# Antibody Fv variants against a Cytophagales DUF4286 domain-containing protein

Target sequence: MVVYNVTMNVDSGIEKDWFQWMKDIHIKNVIETGYFVDCKVFQLISDEPQGTTYAFQYFADAYEDVLKYQEEHGARLQMEVVSRYGDKVMSFRTMLEQVHQHIG

Starting Fv: VH: QVQLVQSGAEVKKPGASVKVSCKASGYTFTDYLIHWVRQAPGQGLEWMGYIIPEDGSTKYNEKFKGKATMTSDTSASTAYMELSSLRSDDTAVYYCARYDVLTPSMDYWGQGTTVTVSS VL: DIVMTQSPSTLSASVGDRVTITCKASQSVFNSLAWYQQKPGKAPKLLISDANTLHSGVPSRFSGSGSGTEFTLTISSLQPDDFATYFCQQSVHFKSTFGQGTKLEIK

A model of the two together, with the target as the first chain:
Amino acid sequence: MVVYNVTMNVDSGIEKDWFQWMKDIHIKNVIETGYFVDCKVFQLISDEPQGTTYAFQYFADAYEDVLKYQEEHGARLQMEVVSRYGDKVMSFRTMLEQVHQHIG
Amino acid sequence: QVQLVQSGAEVKKPGASVKVSCKASGYTFTDYLIHWVRQAPGQGLEWMGYIIPEDGSTKYNEKFKGKATMTSDTSASTAYMELSSLRSDDTAVYYCARYDVLTPSMDYWGQGTTVTVSS
Amino acid sequence: DIVMTQSPSTLSASVGDRVTITCKASQSVFNSLAWYQQKPGKAPKLLISDANTLHSGVPSRFSGSGSGTEFTLTISSLQPDDFATYFCQQSVHFKSTFGQGTKLEIK
């Protein structure tokens, strides 16, 4: 299991509109590519003076699925966010591999 | 194959204007930004700004506000940059570059357009 | 604005040498750093994006490392084709800032 983690820092002035659009439109578009089985969204708990930070964690079966997603859809889908919100949303990406799961 | 082909060299007098074109091919034009970069003779690279082709919105380096105007024609897959009120210190090579918002970086560049401003 | 400072400004080296060019940002740019090569009279060419990802077709002797504020470009064994000027570039919020460049010259 691999997590394609997209971190977004969002300007407060557009945060409410952006988050509703992310939930209603963009996340669905990413999942519909078929490379991810799930998406979990987390908000950073911090006193940030410059916007609010969110983590969008897209779960894939293998690292190769993330690479194929990026090659086939990555530019188009990221431009979906950029075309709508411009420089008021900053994003960067990390990839995480699940190395253990402990069930409590 | 991704290509950006720029219009040819221009020689202008002070006070004139010039419009540089940048024709893109080999990719979906609206999936990427177009950035413009200046390089004066013997100098480094200087970012001028970008255009978002889908809606025509722009962001300029403050130094070039009022000097440069960036537009695009999505039906022609072409970006434009117009320089107004040319001065001798506007003499430079002007590049367009495809900007990948994912990486982020300028992954493909035009060949450059030399603009020479002389009396 | 984020200021990018490269060092050294000029580097003399011989074919076969290992060379390192450093780029420092005035504030964190995370991993949003790219390296470009430019030869006289030619457009810049992307070498590395995301601090350490080699662009398609770039020889494996090129590598990048670093994060946050300090980054390095390394050429493990110089070839004649590598004598050029190198630029780093950050692009936080799509506002690009280039370093001043490092000219790599034959010794």
């Amino acid at each position: 299991m691999v997590v394609y983690n997209v971190t977004m820092n969002v300007d407060s002035g557009i945060e409410k509109d952006w988050f509703q659009w992310m939930k209603d439109i963009h996340i669905k578009n990413v999942i519909e590519t078929g490379y991810f089985v799930d998406c979990k969204v987390f908000q950073l708990i911090s006193d940030e003076p410059q916007g609010t930070t969110y983590a969008f964690q897209y779960f894939a079966d293998a690292y190769e699925d993330v690479l194929k997603y990026q090659e086939e859809h990555g530019a188009r889908l990221q431009m979906e966010v950029v075309s709508r919100y411009g420089d008021k949303v900053m994003s960067f990406r990390t990839m995480l591999e699940q190395v253990h799961q402990h069930i409590g | 194959q991704v290509q950006l082909v720029q219009s040819g060299a221009e020689v202008k007098k002070p006070g004139a204007s010039v419009k540089v074109s940048c024709k893109a091919s080999g990719y979906t034009f609206t999936d990427y930004l177009i950035h413009w970069v200046r390089q004066a003779p013997g100098q480094g690279l200087e970012w001028m700004g970008y255009i978002i082709p889908e809606d025509g919105s722009t962001k300029y380096n403050e130094k070039f506000k009022g000097k440069a105007t960036m537009t695009s024609d999505t039906s022609a897959s072409t970006a434009y940059m117009e320089l107004s009120s040319l001065r001798s210190d506007d003499t430079a090579v002007y590049y367009c570059a495809r900007y990948d918002v994912l990486t982020p970086s300028m992954d493909y560049w035009g060949q450059g357009t030399t603009v020479t401003v002389s009396s | 604005d984020i200021v990018m400072t490269q060092s050294p400004s000029t580097l003399s080296a011989s074919v076969g040498d290992r060379v390192t060019i450093t780029c420092k940002a005035s504030q964190s740019v995370f991993n949003s750093l790219a390296w470009y090569q430019q030869k006289p009279g030619k457009a810049p060419k992307l070498l590395i994006s995301d601090a350490n990802t080699l662009h398609s077709g770039v020889p494996s002797r090129f590598s990048g490392s670093g994060s946050g504020t300090e980054f390095t470009l390394t050429i493990s064994s110089l070839q004649p084709d590598d004598f050029a000027t190198y630029f780093c570039q950050q692009s936080v919020h799509f506002k690009s800032t280039f370093g001043q460049g490092t000219k790599l010259e034959i010794k």

The site spans a helical stretch of the target (G74 to S83), a loop containing D87, and a strand that includes M90 and R93. Binder residues carry the prefix H: or L: for the heavy or light chain, and target residues have no prefix. Numbering is sequential along each chain and follows no antibody scheme.

All structures and effects on binding here are computed, and none has been tested by experiment. Each design is built on the incumbent, the best design so far, and compared with it.

## The helical face and its neighbors

Design 1 combines H:D31Y and H:V101L. In the starting Fv, H:D31 in CDR-H1 rests against R76, and H:V101 in CDR-H3 sits on Q78, M79 and V82. The pair is computed to be strongly favorable and becomes the incumbent. H:Y31 covers A75 as well as R76, while H:L101 keeps the valine's partners. Nearby, H:I52 and H:E54 take over from H:L33 against M79, and H:E54 loses its hydrogen bond to S83. The larger side chains probably bury more of the helix, though neither can be credited separately.

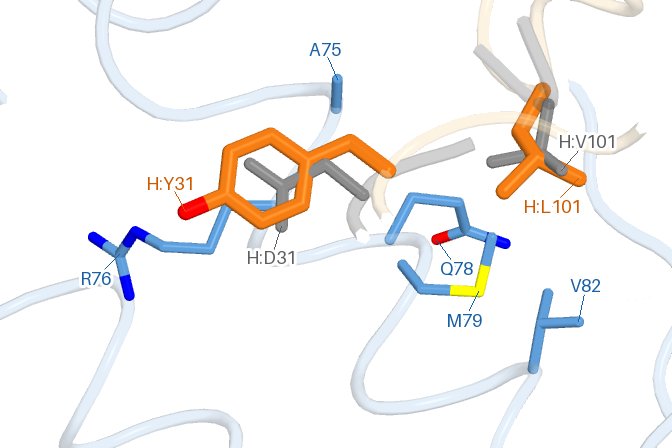
H:V101L and H:D31Y are shown with old side chains in gray, new ones in orange, and target residues A75, R76, Q78, M79 and V82 in blue. Here and below, any dashes link polar atoms that lie close in one sampled model; the discussion ignores those that don't recur across predictions.

Design 2 makes H:L33F, at a CDR-H1 leucine that now only grazes M79 and V82. The change is computed to be neutral and is not kept. The ring does settle against both residues, H:L102 reaches Q70, and L:N31 hydrogen-bonds to the R93 backbone. These added contacts do not explain the lack of a gain.

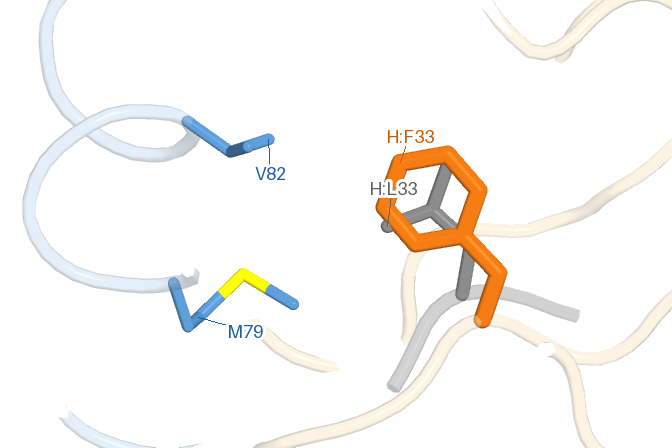
H:L33F is shown beside target residues M79 and V82.

Design 3 pairs H:L102R with L:H93K. The CDR-H3 leucine touches G74, Q78 and R93, while the CDR-L3 histidine lies against D87 and M90 and hydrogen-bonds to the D87 backbone. The computed effect is negligible, so the incumbent stays. H:R102 bonds to the Q70 backbone and contacts G74, A75 and Q78, but no longer R93. L:K93 retains only M90, and H:E54 picks up S83. Gains and losses may offset each other.

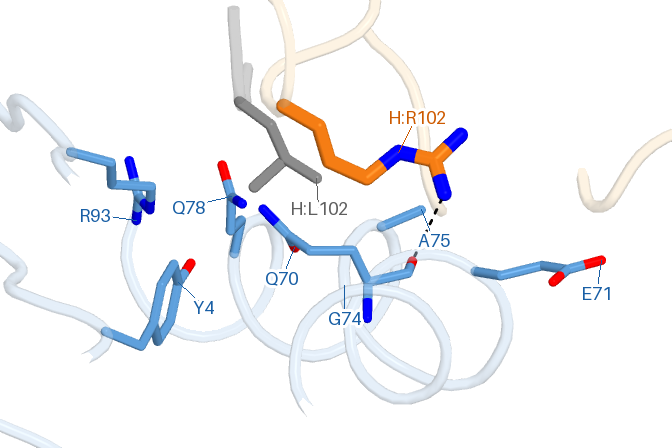
H:L102R appears among target residues Y4, Q70, G74, A75, Q78 and R93.

Design 4 introduces H:Y31V, replacing the tyrosine that covers A75 and R76. It is computed to be unfavorable. Valine touches the same residues, so the difference probably lies in how much surface a short, branched side chain can cover compared with an aromatic ring.

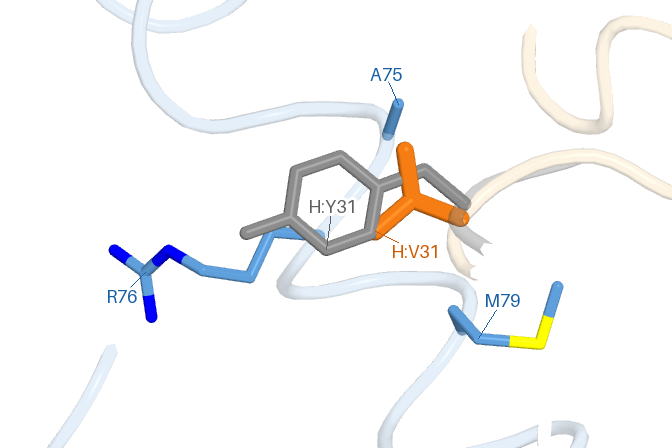
H:Y31V is drawn with target residues A75, R76 and M79.

## Around the D87 loop

Design 5 carries H:D55H and L:H93L. H:D55 in CDR-H2 only brushes S83, and L:H93 contacts M90 and D87, with a hydrogen bond to the latter's backbone. Together they are computed to be neutral, and neither is carried forward. H:H55 rests on S83 and bonds to its backbone, while H:E54 trades its M79 contact for a hydrogen bond to S83. L:L93 stays against D87 and M90 without the hydrogen bond, which seems either dispensable or compensated.

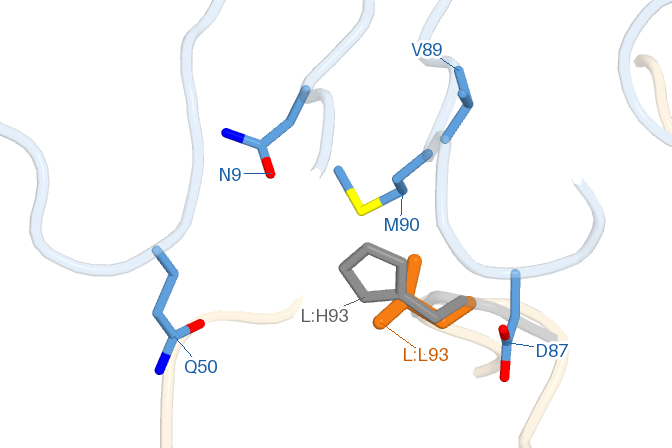
L:H93L is shown near target residues D87, V89 and M90.

Design 6 replaces two light-chain rings through L:F30L and L:F94R. L:F30 in CDR-L1 lies over M90 and F92, and L:F94 in CDR-L3 meets V82 and D87. This combination is computed to be strongly unfavorable. L:L30 has no stable contact with the target. L:R94 reaches V82 and M90 and bonds to the G86 backbone, but L:H93 loses its bond to D87. Uncovering the hydrophobic strand residues, placing a charge beside V82 and M90, or both could be responsible.

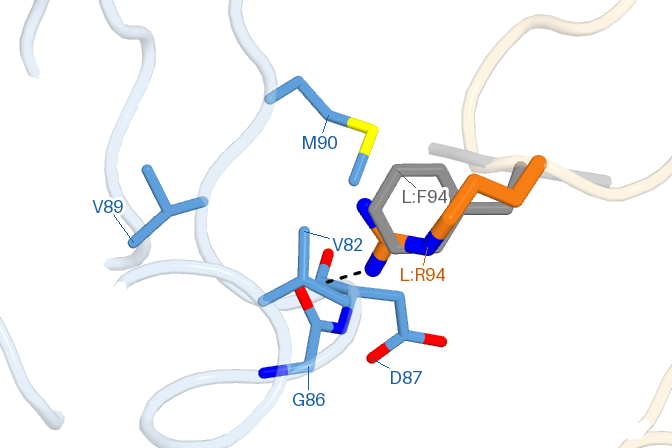
L:F94R is shown with target residues V82, G86, D87, V89 and M90.

Design 7 makes H:Y31Q, at the tyrosine on A75 and R76, and H:K59N, at the CDR-H2 lysine that forms a salt bridge with D87. The computed result is strongly unfavorable. H:Q31 only skims the helix, H:N59 hardly reaches D87, and H:E54 comes away from M79. Aromatic packing and a charge pair disappear together, so either may account for much of the cost.

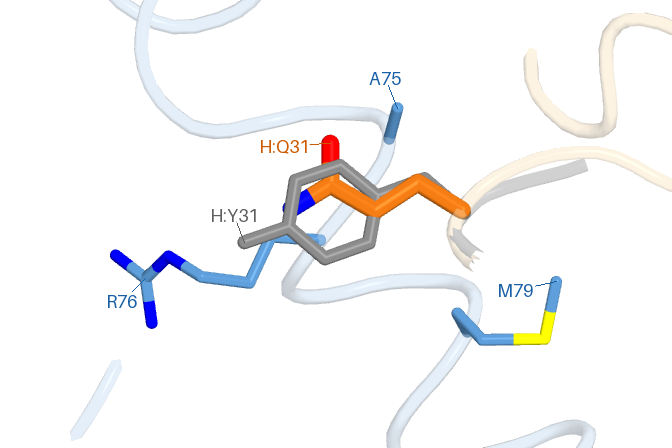
H:Y31Q is shown beside target residues A75, R76 and M79.

## From the R93 edge across the helix

Design 8 joins H:L33M and H:L102E. H:L33 is at the fringe of M79 and V82, and H:L102 contacts G74, Q78 and R93. Computed to be favorable, this design becomes the incumbent. H:M33 makes only marginal contact with M79. H:E102 lies against Q70 and R93, hydrogen-bonds to Y4 and Q70, and forms a salt bridge with R93, while L:N31 gains a bond to the R93 backbone. A carboxylate plausibly suits this polar patch better than leucine does, although its effect is not separated from that of H:L33M.

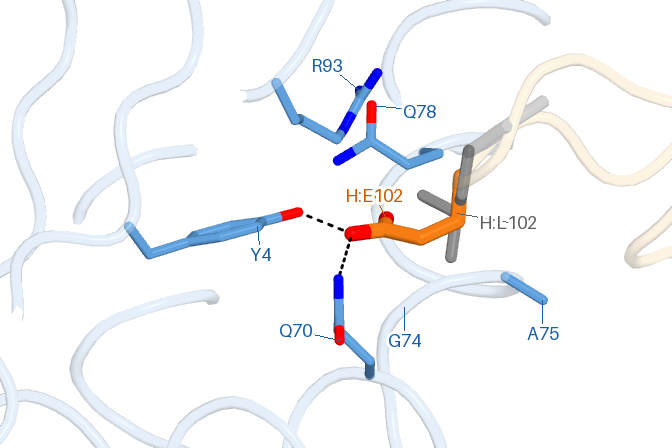
H:L102E appears among target residues Y4, Q70, G74, Q78 and R93.

Design 9 combines H:Y31Q with L:H93G. The tyrosine covers A75 and R76, and the histidine touches M90 and bonds to the D87 backbone. The pair is computed to be strongly unfavorable. No reliable binding arrangement emerges, so new contacts cannot be described. The shared H:Y31Q suggests a common cause with design 7, but glycine also removes a side chain and may loosen CDR-L3.

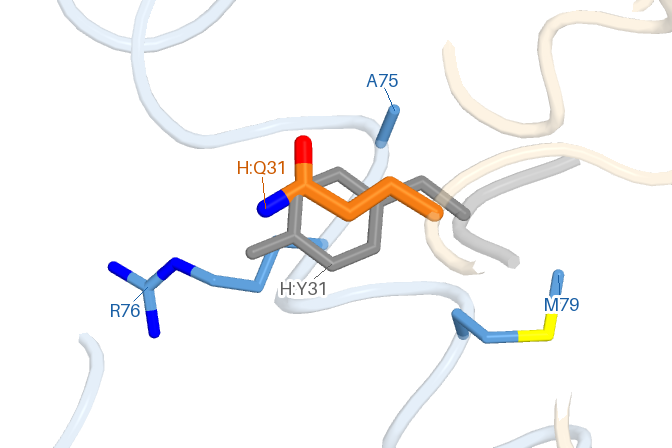
H:Y31Q is drawn with target residues A75, R76 and M79.

Design 10 makes H:Y31M and L:F30M, exchanging the ring on A75 and R76 and the ring on M90 and F92. It too is computed to be strongly unfavorable, and the placement of the Fv is too uncertain to assign contacts. Methionine is hydrophobic but flexible, and it may be a poor substitute for a flat ring at one or both positions.

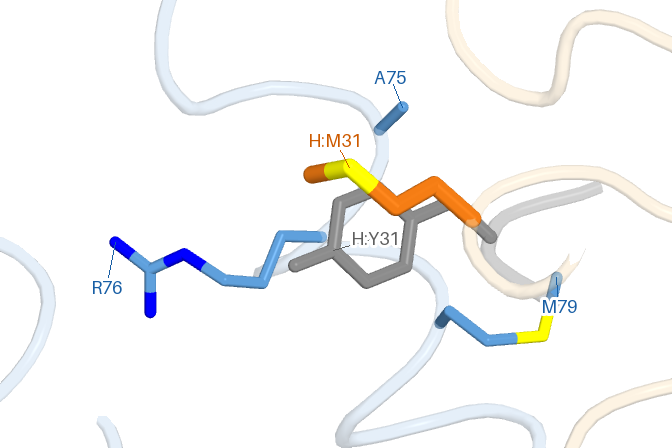
H:Y31M is shown near target residues A75, R76 and M79.

Design 11 has the single mutation H:L101F, where leucine sits on Q78, M79 and V82. The substitution is computed to be unfavorable. Phenylalanine keeps those partners, but the neighboring H:E102 shifts its packing from Q70 to G74. The ring may be too bulky or rigid here, with leucine offering a better fit between valine and phenylalanine in size.

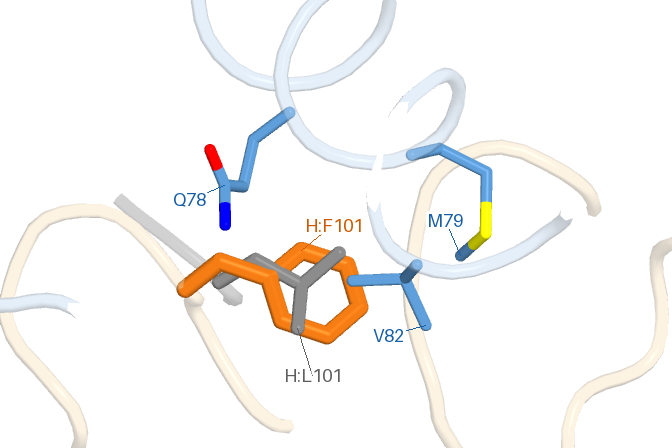
H:L101F is shown against target residues Q78, M79 and V82.

Design 12 makes H:Y32F in CDR-H1, where the tyrosine rests on A75. Removing the hydroxyl is computed to be unfavorable. Phenylalanine still touches A75, and the contacts offer no explanation for the loss.

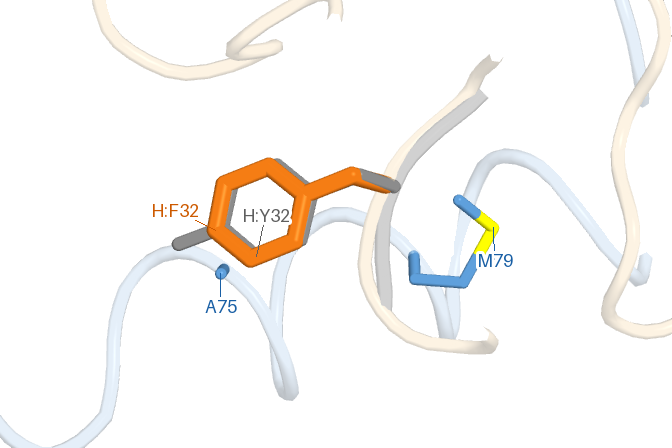
H:Y32F appears beside target residues A75 and M79.

Design 13 introduces H:I52L, at the CDR-H2 isoleucine that contacts M79. This swap of isomers is computed to be strongly unfavorable. Leucine retains M79 and even adds V82, so the contacts do not account for the penalty. Isoleucine's branch close to the backbone may help shape the loop.

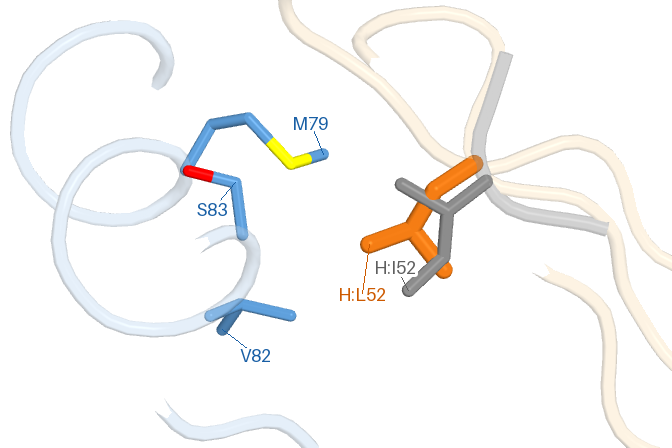
H:I52L is drawn with target residues M79, V82 and S83.

## The M90 strand and adjoining loop

Design 14 makes L:S32I, at a CDR-L1 serine that scarcely reaches S91 and F92. The mutation is computed to be favorable and joins the incumbent. L:I32 packs against M90 and F92 alongside L:F30, probably burying more of this hydrophobic patch. Meanwhile H:E102 gives up its packing and salt bridge with R93, gaining contact with G74 and Q78 and a hydrogen bond to Q78. That salt bridge therefore appears not to be essential.

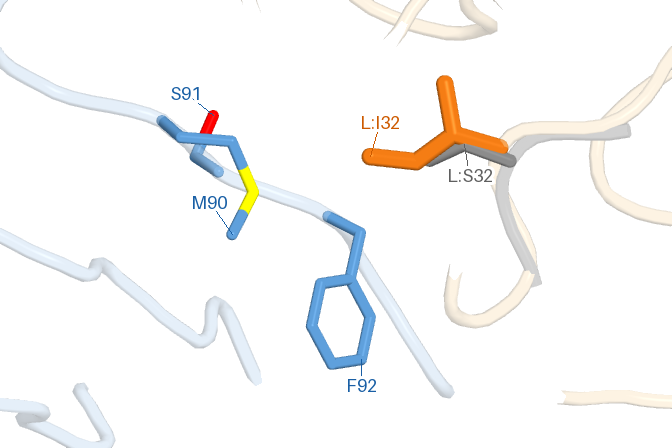
L:S32I is shown with target residues M90, S91 and F92.

Design 15 carries H:Y50H, at a CDR-H2 tyrosine in glancing contact with D87. The computed effect is neutral, and the incumbent is unchanged. Histidine makes no lasting contact with the target, which suggests that this position contributes little directly.

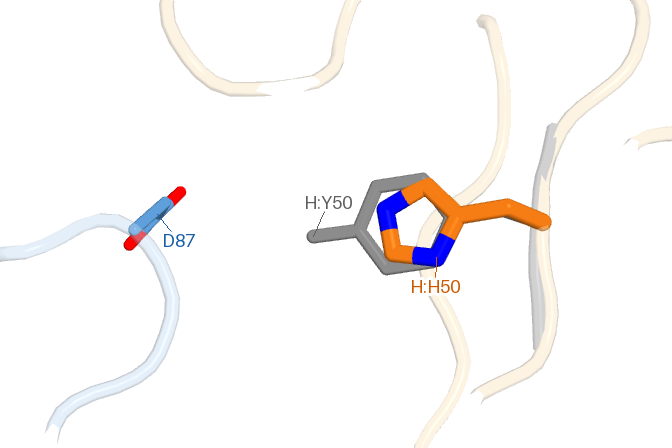
H:Y50H is shown near target residue D87.

Design 16 makes L:H93M, replacing the histidine that touches M90 and bonds to the D87 backbone. It is computed to be neutral, so histidine stays. Methionine lies against D87, V89 and M90 without the hydrogen bond, while L:I32 loses M90 and L:F94 loses D87. New packing may balance these losses, in keeping with the neutral designs that place lysine or leucine here.

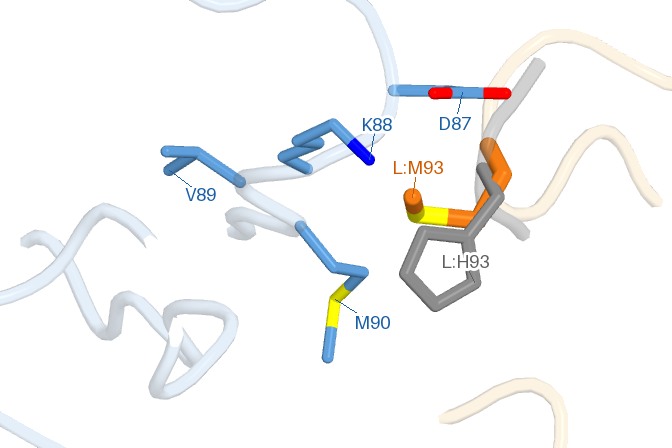
L:H93M appears with target residues D87, K88, V89 and M90.

## The whole interface

Design 14 is the best of the series, and its predicted binding is far more favorable than that of the starting Fv. It carries H:D31Y, H:L33M, H:V101L, H:L102E and L:S32I, and its interface is modeled with confidence.

Final Fv: VH: QVQLVQSGAEVKKPGASVKVSCKASGYTFTYYMIHWVRQAPGQGLEWMGYIIPEDGSTKYNEKFKGKATMTSDTSASTAYMELSSLRSDDTAVYYCARYDLETPSMDYWGQGTTVTVSS VL: DIVMTQSPSTLSASVGDRVTITCKASQSVFNILAWYQQKPGKAPKLLISDANTLHSGVPSRFSGSGSGTEFTLTISSLQPDDFATYFCQQSVHFKSTFGQGTKLEIK

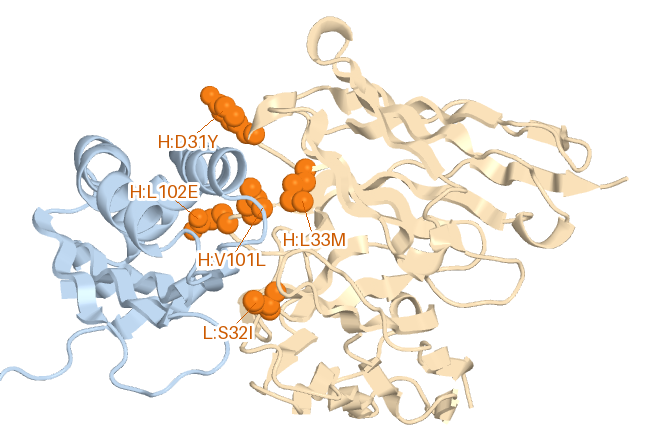
The final complex has the target in pale blue and the binder in pale orange, with side chains that differ from the start as orange spheres.

On the helix, the predictions favor tyrosines H:Y31 over A75 and R76 and H:Y32 on A75, with aliphatic side chains of the right shape around M79: H:L101 and H:I52. On the strand, they favor hydrophobic cover of M90 and F92 by L:F30 and L:I32. Paired mutations give less direct support for a carboxylate, H:E102, among Y4, Q70 and Q78, a positive charge, H:K59, opposite D87, and a ring, L:F94, against V82 and D87.

The positions of H:M33, H:Y50, H:D55 and L:H93 look more tolerant, although glycine in place of L:H93 remains suspect. The predictions argue against removing the rings of H:Y31, L:F30 or L:F94, neutralizing H:K59, or enlarging H:L101 to phenylalanine. They also disfavor the conservative-looking H:Y32F and H:I52L, so keeping or adding a contact is not enough to expect a better design.